# Shaping a minibinder against the methyltransferase RsmD

The target is RsmD, a 16S rRNA guanine methyltransferase from a Zixibacteria bacterium. Its site spans an N-terminal strand, a helix and nearby loops, mixing basic side chains with hydrophobic ones.

Target sequence: MDNKVRVIAGHLKGRPIKIPKNTETRPALVLVRRMVCDTLTPDIPDARVLDLFAGTGAFVFEMISRGAKNAVAVDIEGSMIKAIEDNARTFGVEDKISAVNNDYLRAIDNLGRSGRKFDIIIVAPPFYGEYVNKAVEAVQKHELLDNNGIIVAHYYKKDDVNQEPEGLELLKTKSHGKSIIDFFGKKRQGIE

Starting binder: SEDEEVSEEDAERFEELMLEILDALEAGDFELVFELMEELTELVNENMPGNEYYREDFEDFRDYVREKIREAEEEEEEEERQ

Modelled complex:
Amino acid sequence: MDNKVRVIAGHLKGRPIKIPKNTETRPALVLVRRMVCDTLTPDIPDARVLDLFAGTGAFVFEMISRGAKNAVAVDIEGSMIKAIEDNARTFGVEDKISAVNNDYLRAIDNLGRSGRKFDIIIVAPPFYGEYVNKAVEAVQKHELLDNNGIIVAHYYKKDDVNQEPEGLELLKTKSHGKSIIDFFGKKRQGIE
Amino acid sequence: SEDEEVSEEDAERFEELMLEILDALEAGDFELVFELMEELTELVNENMPGNEYYREDFEDFRDYVREKIREAEEEEEEEERQ
């Protein structure tokens, strides 16, 4: 019985997200999720969401709960994907969630070849390493971000994360504890 | 090697309290916030004494709550001056 993560707000508020046995969770992630989704309140309704390191699916379920149109949840761990699919069925939102068991770079490539665009792209990898920079670069290379879309990057404060990614501008930064959360949008062209 | 394992029951209670506190903050019910923070503090001190991750996350959350209360007090003072 592993009901350690709950939906914070929206039409699924309070629903438990069942997670695989021995899944590590941190209490701080609850606050991070609240901060991100509250910040994006005007952006979530009807949004097409991509979560490149979905884990338990907590961000995806939160976005759907708050009115997102649909979401693609990517994770390399098949057990996480199965859990996301099971929870989506339990919540009655399986038609809004596509769970993809793949490496994040391969998923980005496949989505790009399919011509997919997203309004919110969540980049919340495990801390340490080069995941954030690589993911953001791949998203831009494959043109996954809608012109009015937002990339949300969540990373360890001491990780070396590029603050001026090509084609993007930093709209907002939030921090809590060891976490930094950057919000990027596309640079505007030809508009004063 | 890092920390004593927190029971599933205690971890679930911690999250439940965090969410109740966040709801109380949004509602401006600061008496309930203080009451619930006392419960969370007791849970951490009595049931999680050997877990540094939960203690660290609790302290960060407590600081966040204190900041939100201070922000609300500043907003109230500004409104009263107008």
């Amino acid at each position: 019985m592993d009901n350690k993560v709950r939906v914070i707000a929206g039409h699924l508020k309070g629903r438990p997200i069942k997670i695989p046995k021995n899944t590590e969770t941190r209490p701080a992630l609850v606050l991070v999720r609240r901060m991100v989704c509250d910040t994006l309140t005007p952006d979530i309704p009807d949004a097409r969401v991509l979560d490149l390191f979905a884990g338990t699916g907590a961000f995806v379920f939160e976005m759907i709960s708050r009115g997102a149109k649909n979401a693609v949840a990517v994770d390399i761990e098949g057990s996480m994907i199965k859990a996301i699919e099971d929870n989506a069925r339990t919540f009655g939102v399986e038609d809004k969630i596509s769970a993809v068991n793949n490496d994040y770079l391969r998923a980005i490539d496949n989505l790009g070849r399919s011509g997919r665009k997203f309004d919110i792209i969540i980049v919340a990898p495990p801390f340490y390493g080069e995941y954030v920079n690589k993911a953001v670069e791949a998203v831009q290379k494959h043109e996954l971000l809608d012109n009015n879309g937002i990339i949300v990057a969540h990373y360890y404060k001491k990780d070396d994360v590029n603050q001026e990614p090509e084609g993007l501008e930093l709209l907002k930064t939030k921090s809590h504890g060891k976490s930094i959360i950057d919000f990027f949008g596309k640079k505007r062209q030809g508009i004063e | 090697s890092e920390d004593e394992e927190v029971s599933e029951e205690d971890a679930e209670r911690f999250e439940e309290l965090m969410l109740e506190i966040l709801d109380a903050l949004e509602a401006g019910d600061f008496e309930l916030v203080f009451e619930l923070m006392e419960e969370l503090t007791e849970l951490v001190n009595e049931n999680m004494p050997g877990n540094e991750y939960y203690r660290e996350d609790f302290e960060d959350f407590r600081d966040y709550v204190r900041e939100k209360i201070r922000e609300a007090e500043e907003e109230e003072e500004e409104e009263e001056r107008q």

The 82-residue binder meets this site with helices 1 and 3. Every structure and binding outcome here is computed, not measured. Each design is built from the best design so far and compared with it.

## 1. E15→D

E15→D raises a flag for a large predicted affinity loss. In helix 1, the binder's E15 rests against target V30. Aspartate keeps the charge but may be too short for this spot, and no reliable complex emerges. E15 stays.

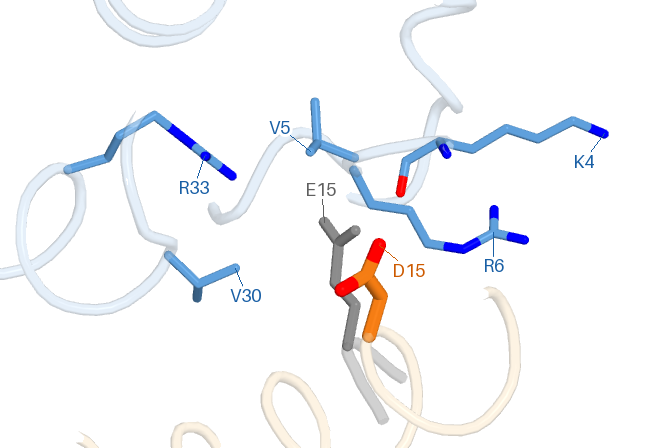
E15→D near target K4, R6 and V30, with the old side chain gray, the new one orange and target residues blue. Only one of the repeated predictions is pictured each time, with dashes for its possible hydrogen bonds; the text counts only contacts that most of the models share.

## 2. E8→P

The E8→P variant has higher predicted affinity. The binder's glutamate lies against target K4, whereas proline meets target M1. Proline's rigid ring often suits the start of a helix, though the contacts alone do not explain the gain. P8 is carried forward.

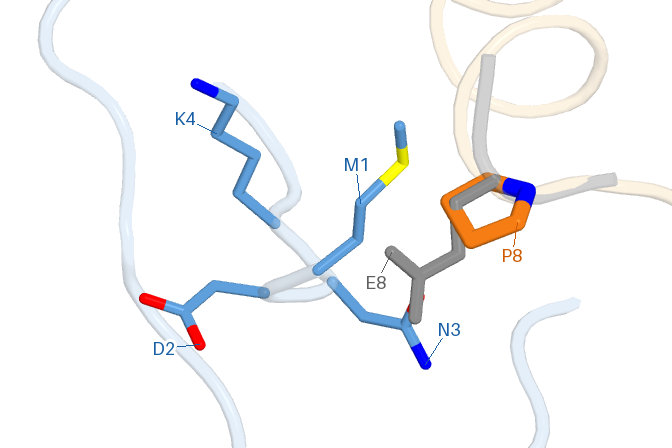
E8→P beside target M1, D2, N3 and K4.

## 3. F61→W

Carrying F61→W, the binder is predicted to be severely impaired. Its F61, in helix 3, only grazes target L31 and H176. With tryptophan, the model cannot place the binder with confidence. The larger ring may be awkward in these surroundings, and F61 stays.

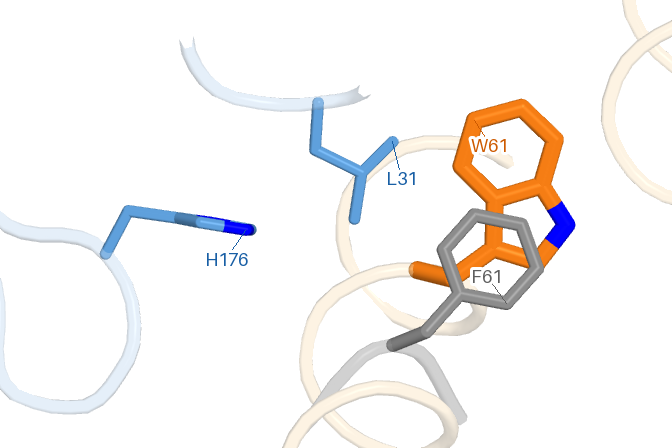
F61→W near target L31 and H176.

## 4. E12→D

Under E12→D, predicted binding is better. The shorter acid in helix 1 keeps the salt bridges to target K4 and R6, nestles against K4 and adds a backbone hydrogen bond with R6. The binder's E15 also gains a salt bridge to that arginine. Aspartate seems to allow a closer fit to the strand, and it is kept.

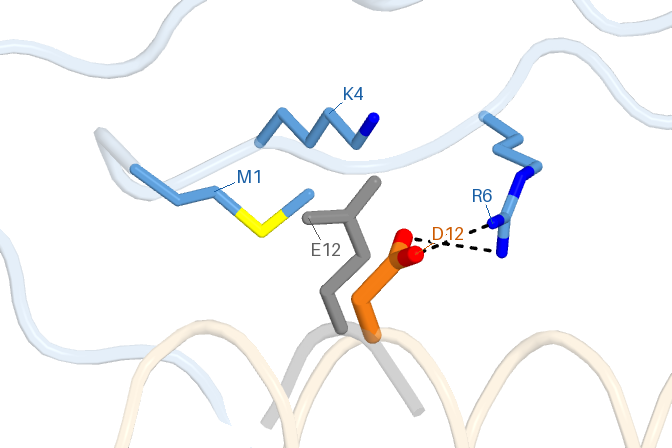
E12→D with target K4 and R6.

## 5. P8→V, M18→L and D23→E

With P8→V, M18→L and D23→E together, the predicted interaction suffers badly. Beforehand, binder P8 touches target M1, M18 covers target P27 and V30, and D23 pairs with target R34. Afterwards there is no dependable binding arrangement. No single change in helix 1 can be blamed, and all are dropped.

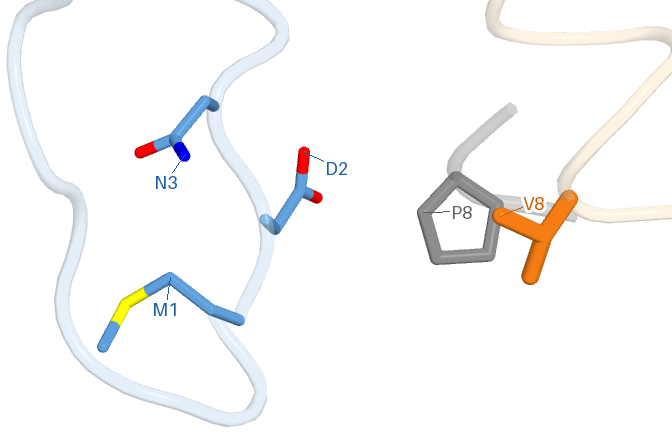
P8→V near target M1, D2 and N3.

## 6. E2→P, E15→Q and L19→I

The short version for E2→P, E15→Q and L19→I: binding is predicted to be much better. Binder position 2, in a loop, has no lasting target contact either way. Q15 gives up glutamate's salt bridge to target R6 and its contact with V30, but hydrogen-bonds to the target backbone at K4 as well as R6. I19 keeps leucine's contact with target I8 and leaves V30.

Nearby, binder E16 picks up a salt bridge to target R6, while D12 loses its backbone bond there. Glutamine's amide can both donate and accept hydrogen bonds, which may suit an exposed strand, but the credit belongs to the set. All three changes are carried forward.

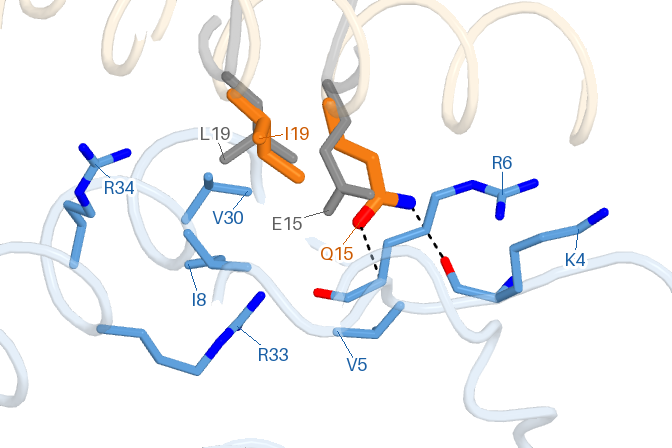
E15→Q and L19→I facing target K4, V5, R6, I8 and V30.

## 7. D23→T

D23→T is flagged for a predicted affinity loss. The binder's aspartate forms salt bridges with target K13 and R34, which neutral threonine merely brushes. Losing the acid between these positive charges probably accounts for the decline. D23 stays.

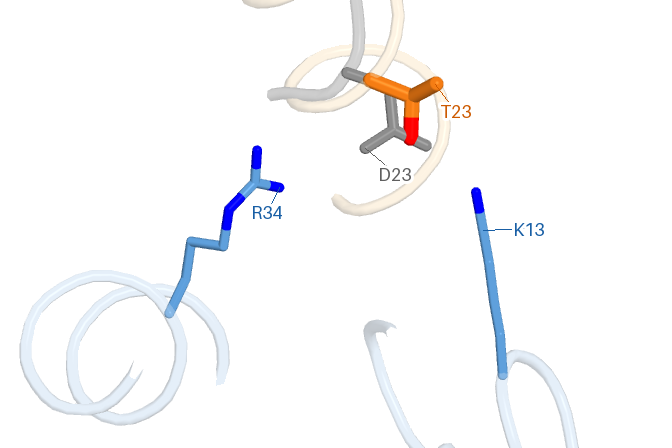
D23→T beside target K13 and R34.

## 8. I19→E

The I19→E variant has far lower predicted affinity. The binder's isoleucine sits against target I8, and with glutamate the model finds no convincing complex. Pressing a charge against that hydrophobic side chain is probably costly, so I19 remains.

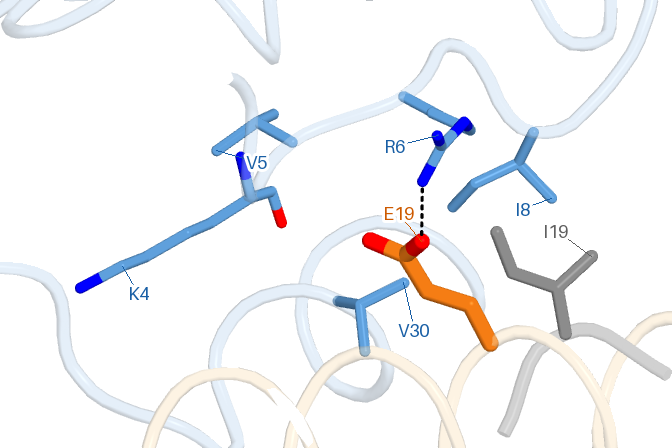
I19→E near target I8 and V30.

## 9. E26→T

Carrying E26→T, the binder is about unchanged in predicted binding. Its glutamate pairs with target R34 but also lies near the like-charged target D38. Threonine hydrogen-bonds to R34 instead, so the lost attraction and the relieved repulsion may cancel. The best design so far keeps E26.

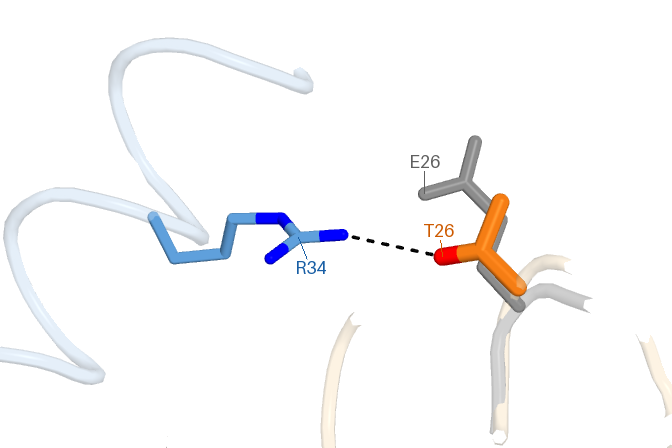
E26→T beside target R34.

## 10. E16→Y, F61→W and Y64→H

Under E16→Y, F61→W and Y64→H, predicted binding is worse. Binder position 16 loses its salt bridge to target R6. W61 now leans on target L31, and H64 keeps tyrosine's contact there, but binder L22 loses its own. Tryptophan can therefore fit into a modelled complex in this setting, unlike in design 3. The separate effects are unresolved, and none of the changes is kept.

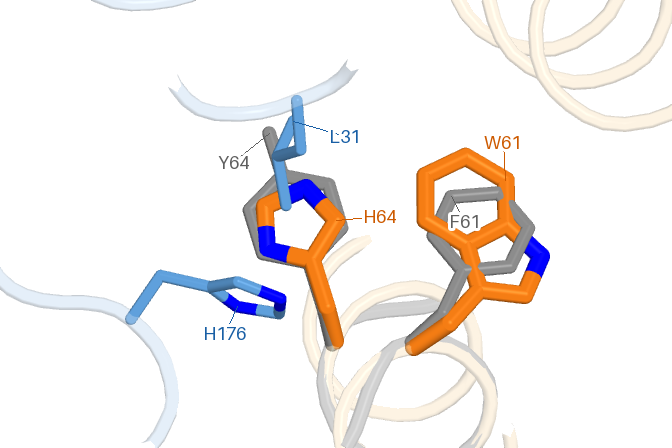
Y64→H and F61→W near target L31 and H176.

## 11. D12→T

The predicted interaction between the target and the D12→T variant suffers. The binder's aspartate touches target K4 and pairs with R6, whereas threonine hydrogen-bonds to the backbone of target N3. Binder P8 also slips away from target D2 and N3. The new bond seems a poor substitute for the charge pair, and D12 stays.

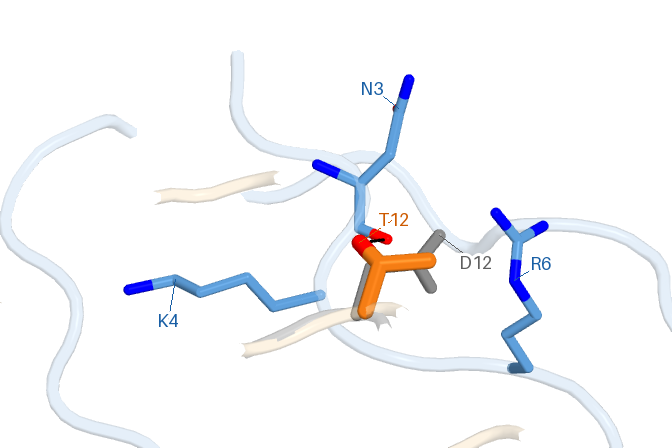
D12→T with target N3, K4 and R6.

## 12. L22→V

In short, L22→V is expected to bind much worse. From helix 1, leucine reaches both target L31 and R34, but the shorter valine reaches only R34. Contacts shift along the helix: binder M18 takes up L31, while Q15 loses its hold on target R6. Leucine's length may keep the whole helix seated, so it is retained.

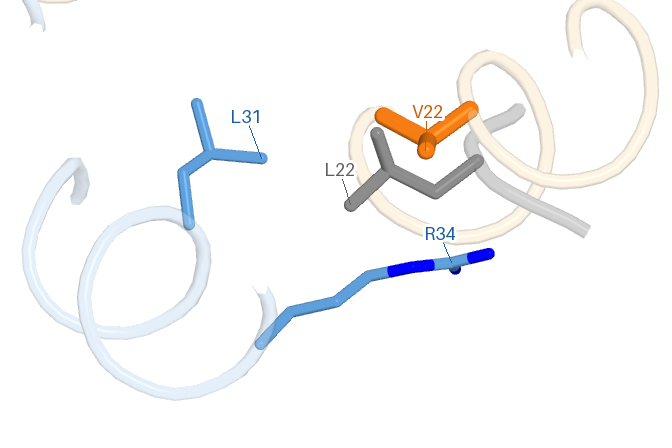
L22→V facing target L31 and R34.

## 13. D12→R

D12→R draws a flag for a steep drop in predicted affinity. Arginine touches target N3, K4 and R6 and hydrogen-bonds to N3, but it replaces the salt bridge to R6 with a like-charge encounter. Binder Q15 also loses its bond to the target's R6 backbone. Reversing the charge costs more than removing it with threonine, which suggests that this position needs an acid. D12 stays.

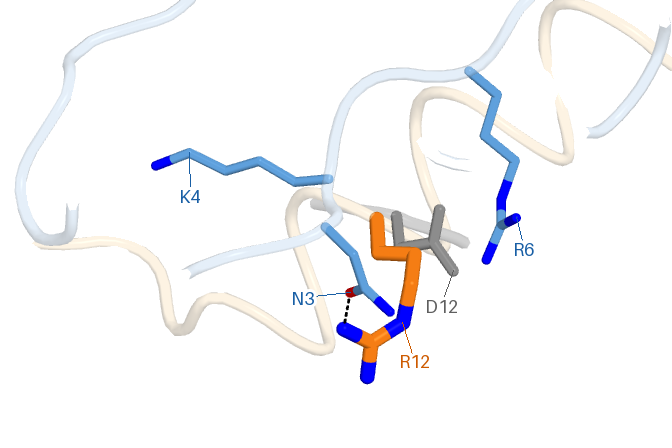
D12→R with target N3, K4 and R6.

## 14. D57→E

Predicted affinity is lower for the D57→E variant. In helix 3, aspartate pairs with target R26, lies against P27 and A28, and hydrogen-bonds to the A28 backbone. Glutamate keeps all of this except the salt bridge, and binder Y53 and E56 lose their links to R26 too. The extra length apparently misplaces the charge, so D57 remains.

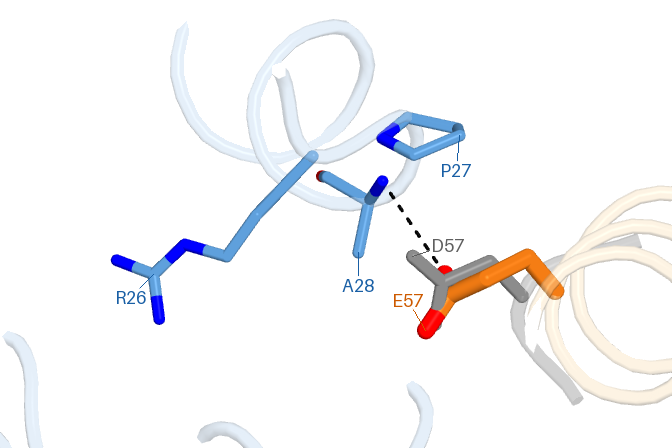
D57→E beside target R26, P27 and A28.

## 15. M18→F

Carrying M18→F, the binder is greatly impaired in predicted binding. Methionine spans target P27 and V30, while phenylalanine keeps only V30. Further along helix 1, P8 loses target D2 and N3. A flexible chain may follow this surface better than a stiff ring, and M18 stays.

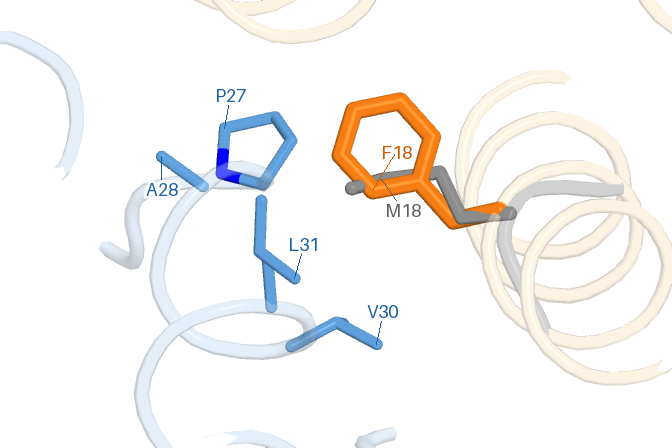
M18→F facing target P27, A28, V30 and L31.

## 16. Y53→Q, D57→Q and Y64→L

Under Y53→Q, D57→Q and Y64→L, all in helix 3, predicted binding is far worse. Q53 only skims target R26, where tyrosine rested. Q57 stays against target P27 and A28 but lacks aspartate's salt bridge and backbone bond, and binder E56 also lets go of R26. L64 keeps target L31 and adds H176. A loosened grip on R26 is a plausible cause, though the changes cannot be separated. All are dropped.

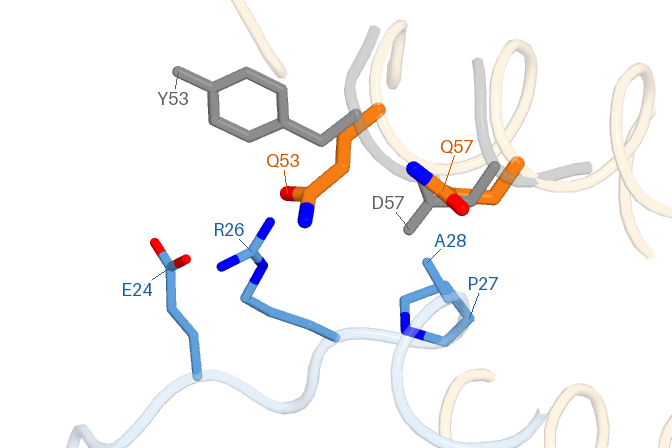
D57→Q and Y53→Q near target E24, R26, P27 and A28.

## 17. D57→Y

The modelled interaction suffers with D57→Y. Tyrosine still touches target P27 and A28 and reaches a new hydrogen bond with H176, but the salt bridge to R26 and the A28 backbone bond disappear. Binder E56 also loses its pairings with target R26 and K178. Like the other replacements here, tyrosine disrupts the charge pairs around R26, which likely explains the loss. D57 stays.

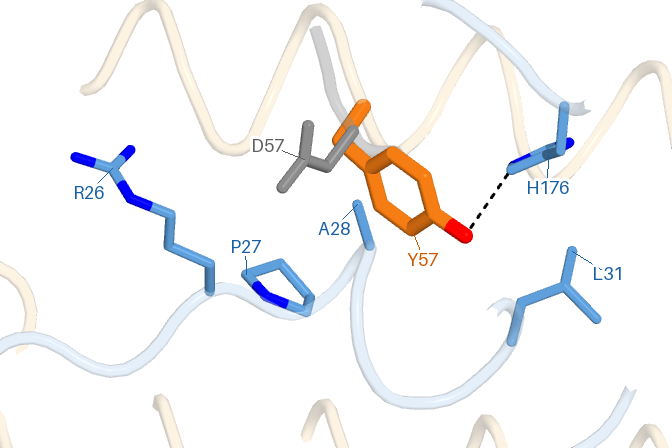
D57→Y with target R26, P27, A28 and H176.

## 18. P8→L

The short version for P8→L: probably no real change in predicted binding. The binder's proline now lies against target D2 and N3, and leucine keeps these contacts while adding M1. Since leucine does about as well, proline's ring appears dispensable. The best design so far keeps P8.

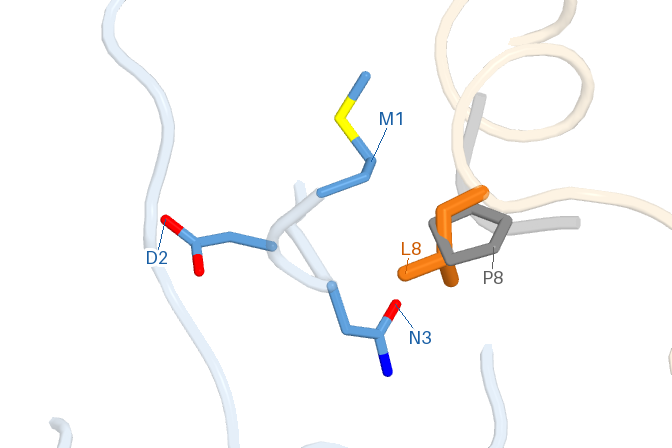
P8→L beside target M1, D2 and N3.

## What the target wants from a binder

The best design overall is design 6, carrying E2→P, E8→P, E12→D, E15→Q and L19→I. It is predicted to bind far better than the start, with a confidently modelled interface.

Final binder: SPDEEVSPEDADRFQELMIEILDALEAGDFELVFELMEELTELVNENMPGNEYYREDFEDFRDYVREKIREAEEEEEEEERQ

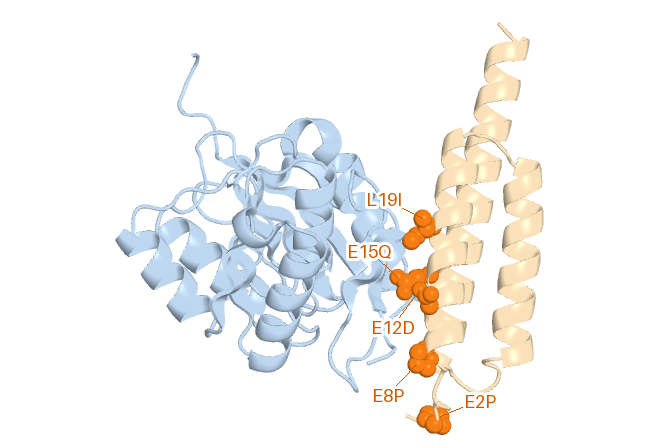
The whole final complex, with the target pale blue, the binder pale orange and side chains that differ from the start as orange spheres.

Along the target's N-terminal strand, the predictions favor a short acid at binder position 12, facing target K4 and R6. Binder Q15 bonds to the strand's backbone and E16 pairs with R6, though neither residue's contribution is isolated.

In the middle of helix 1, they favor well-fitted hydrophobic side chains: M18 over target P27 and V30, I19 against target I8, and L22 reaching target L31 and R34. Beyond these, an acid at binder position 23 suits target K13 and R34.

In helix 3, they favor aspartate at position 57, which engages target R26 and the A28 backbone with binder Y53 and E56 alongside. Binder position 8 accepts proline or leucine, and position 26 glutamate or threonine.

The predictions argue against a neutral or positive residue at binder position 12, shortening E15 to aspartate, and a charge at 19. They also disfavor phenylalanine at 18, valine at 22, a longer side chain at 57 and probably tryptophan at 61. On this target, both the charge and the reach of a side chain appear to matter, and new contacts do not reliably make up for displaced ones.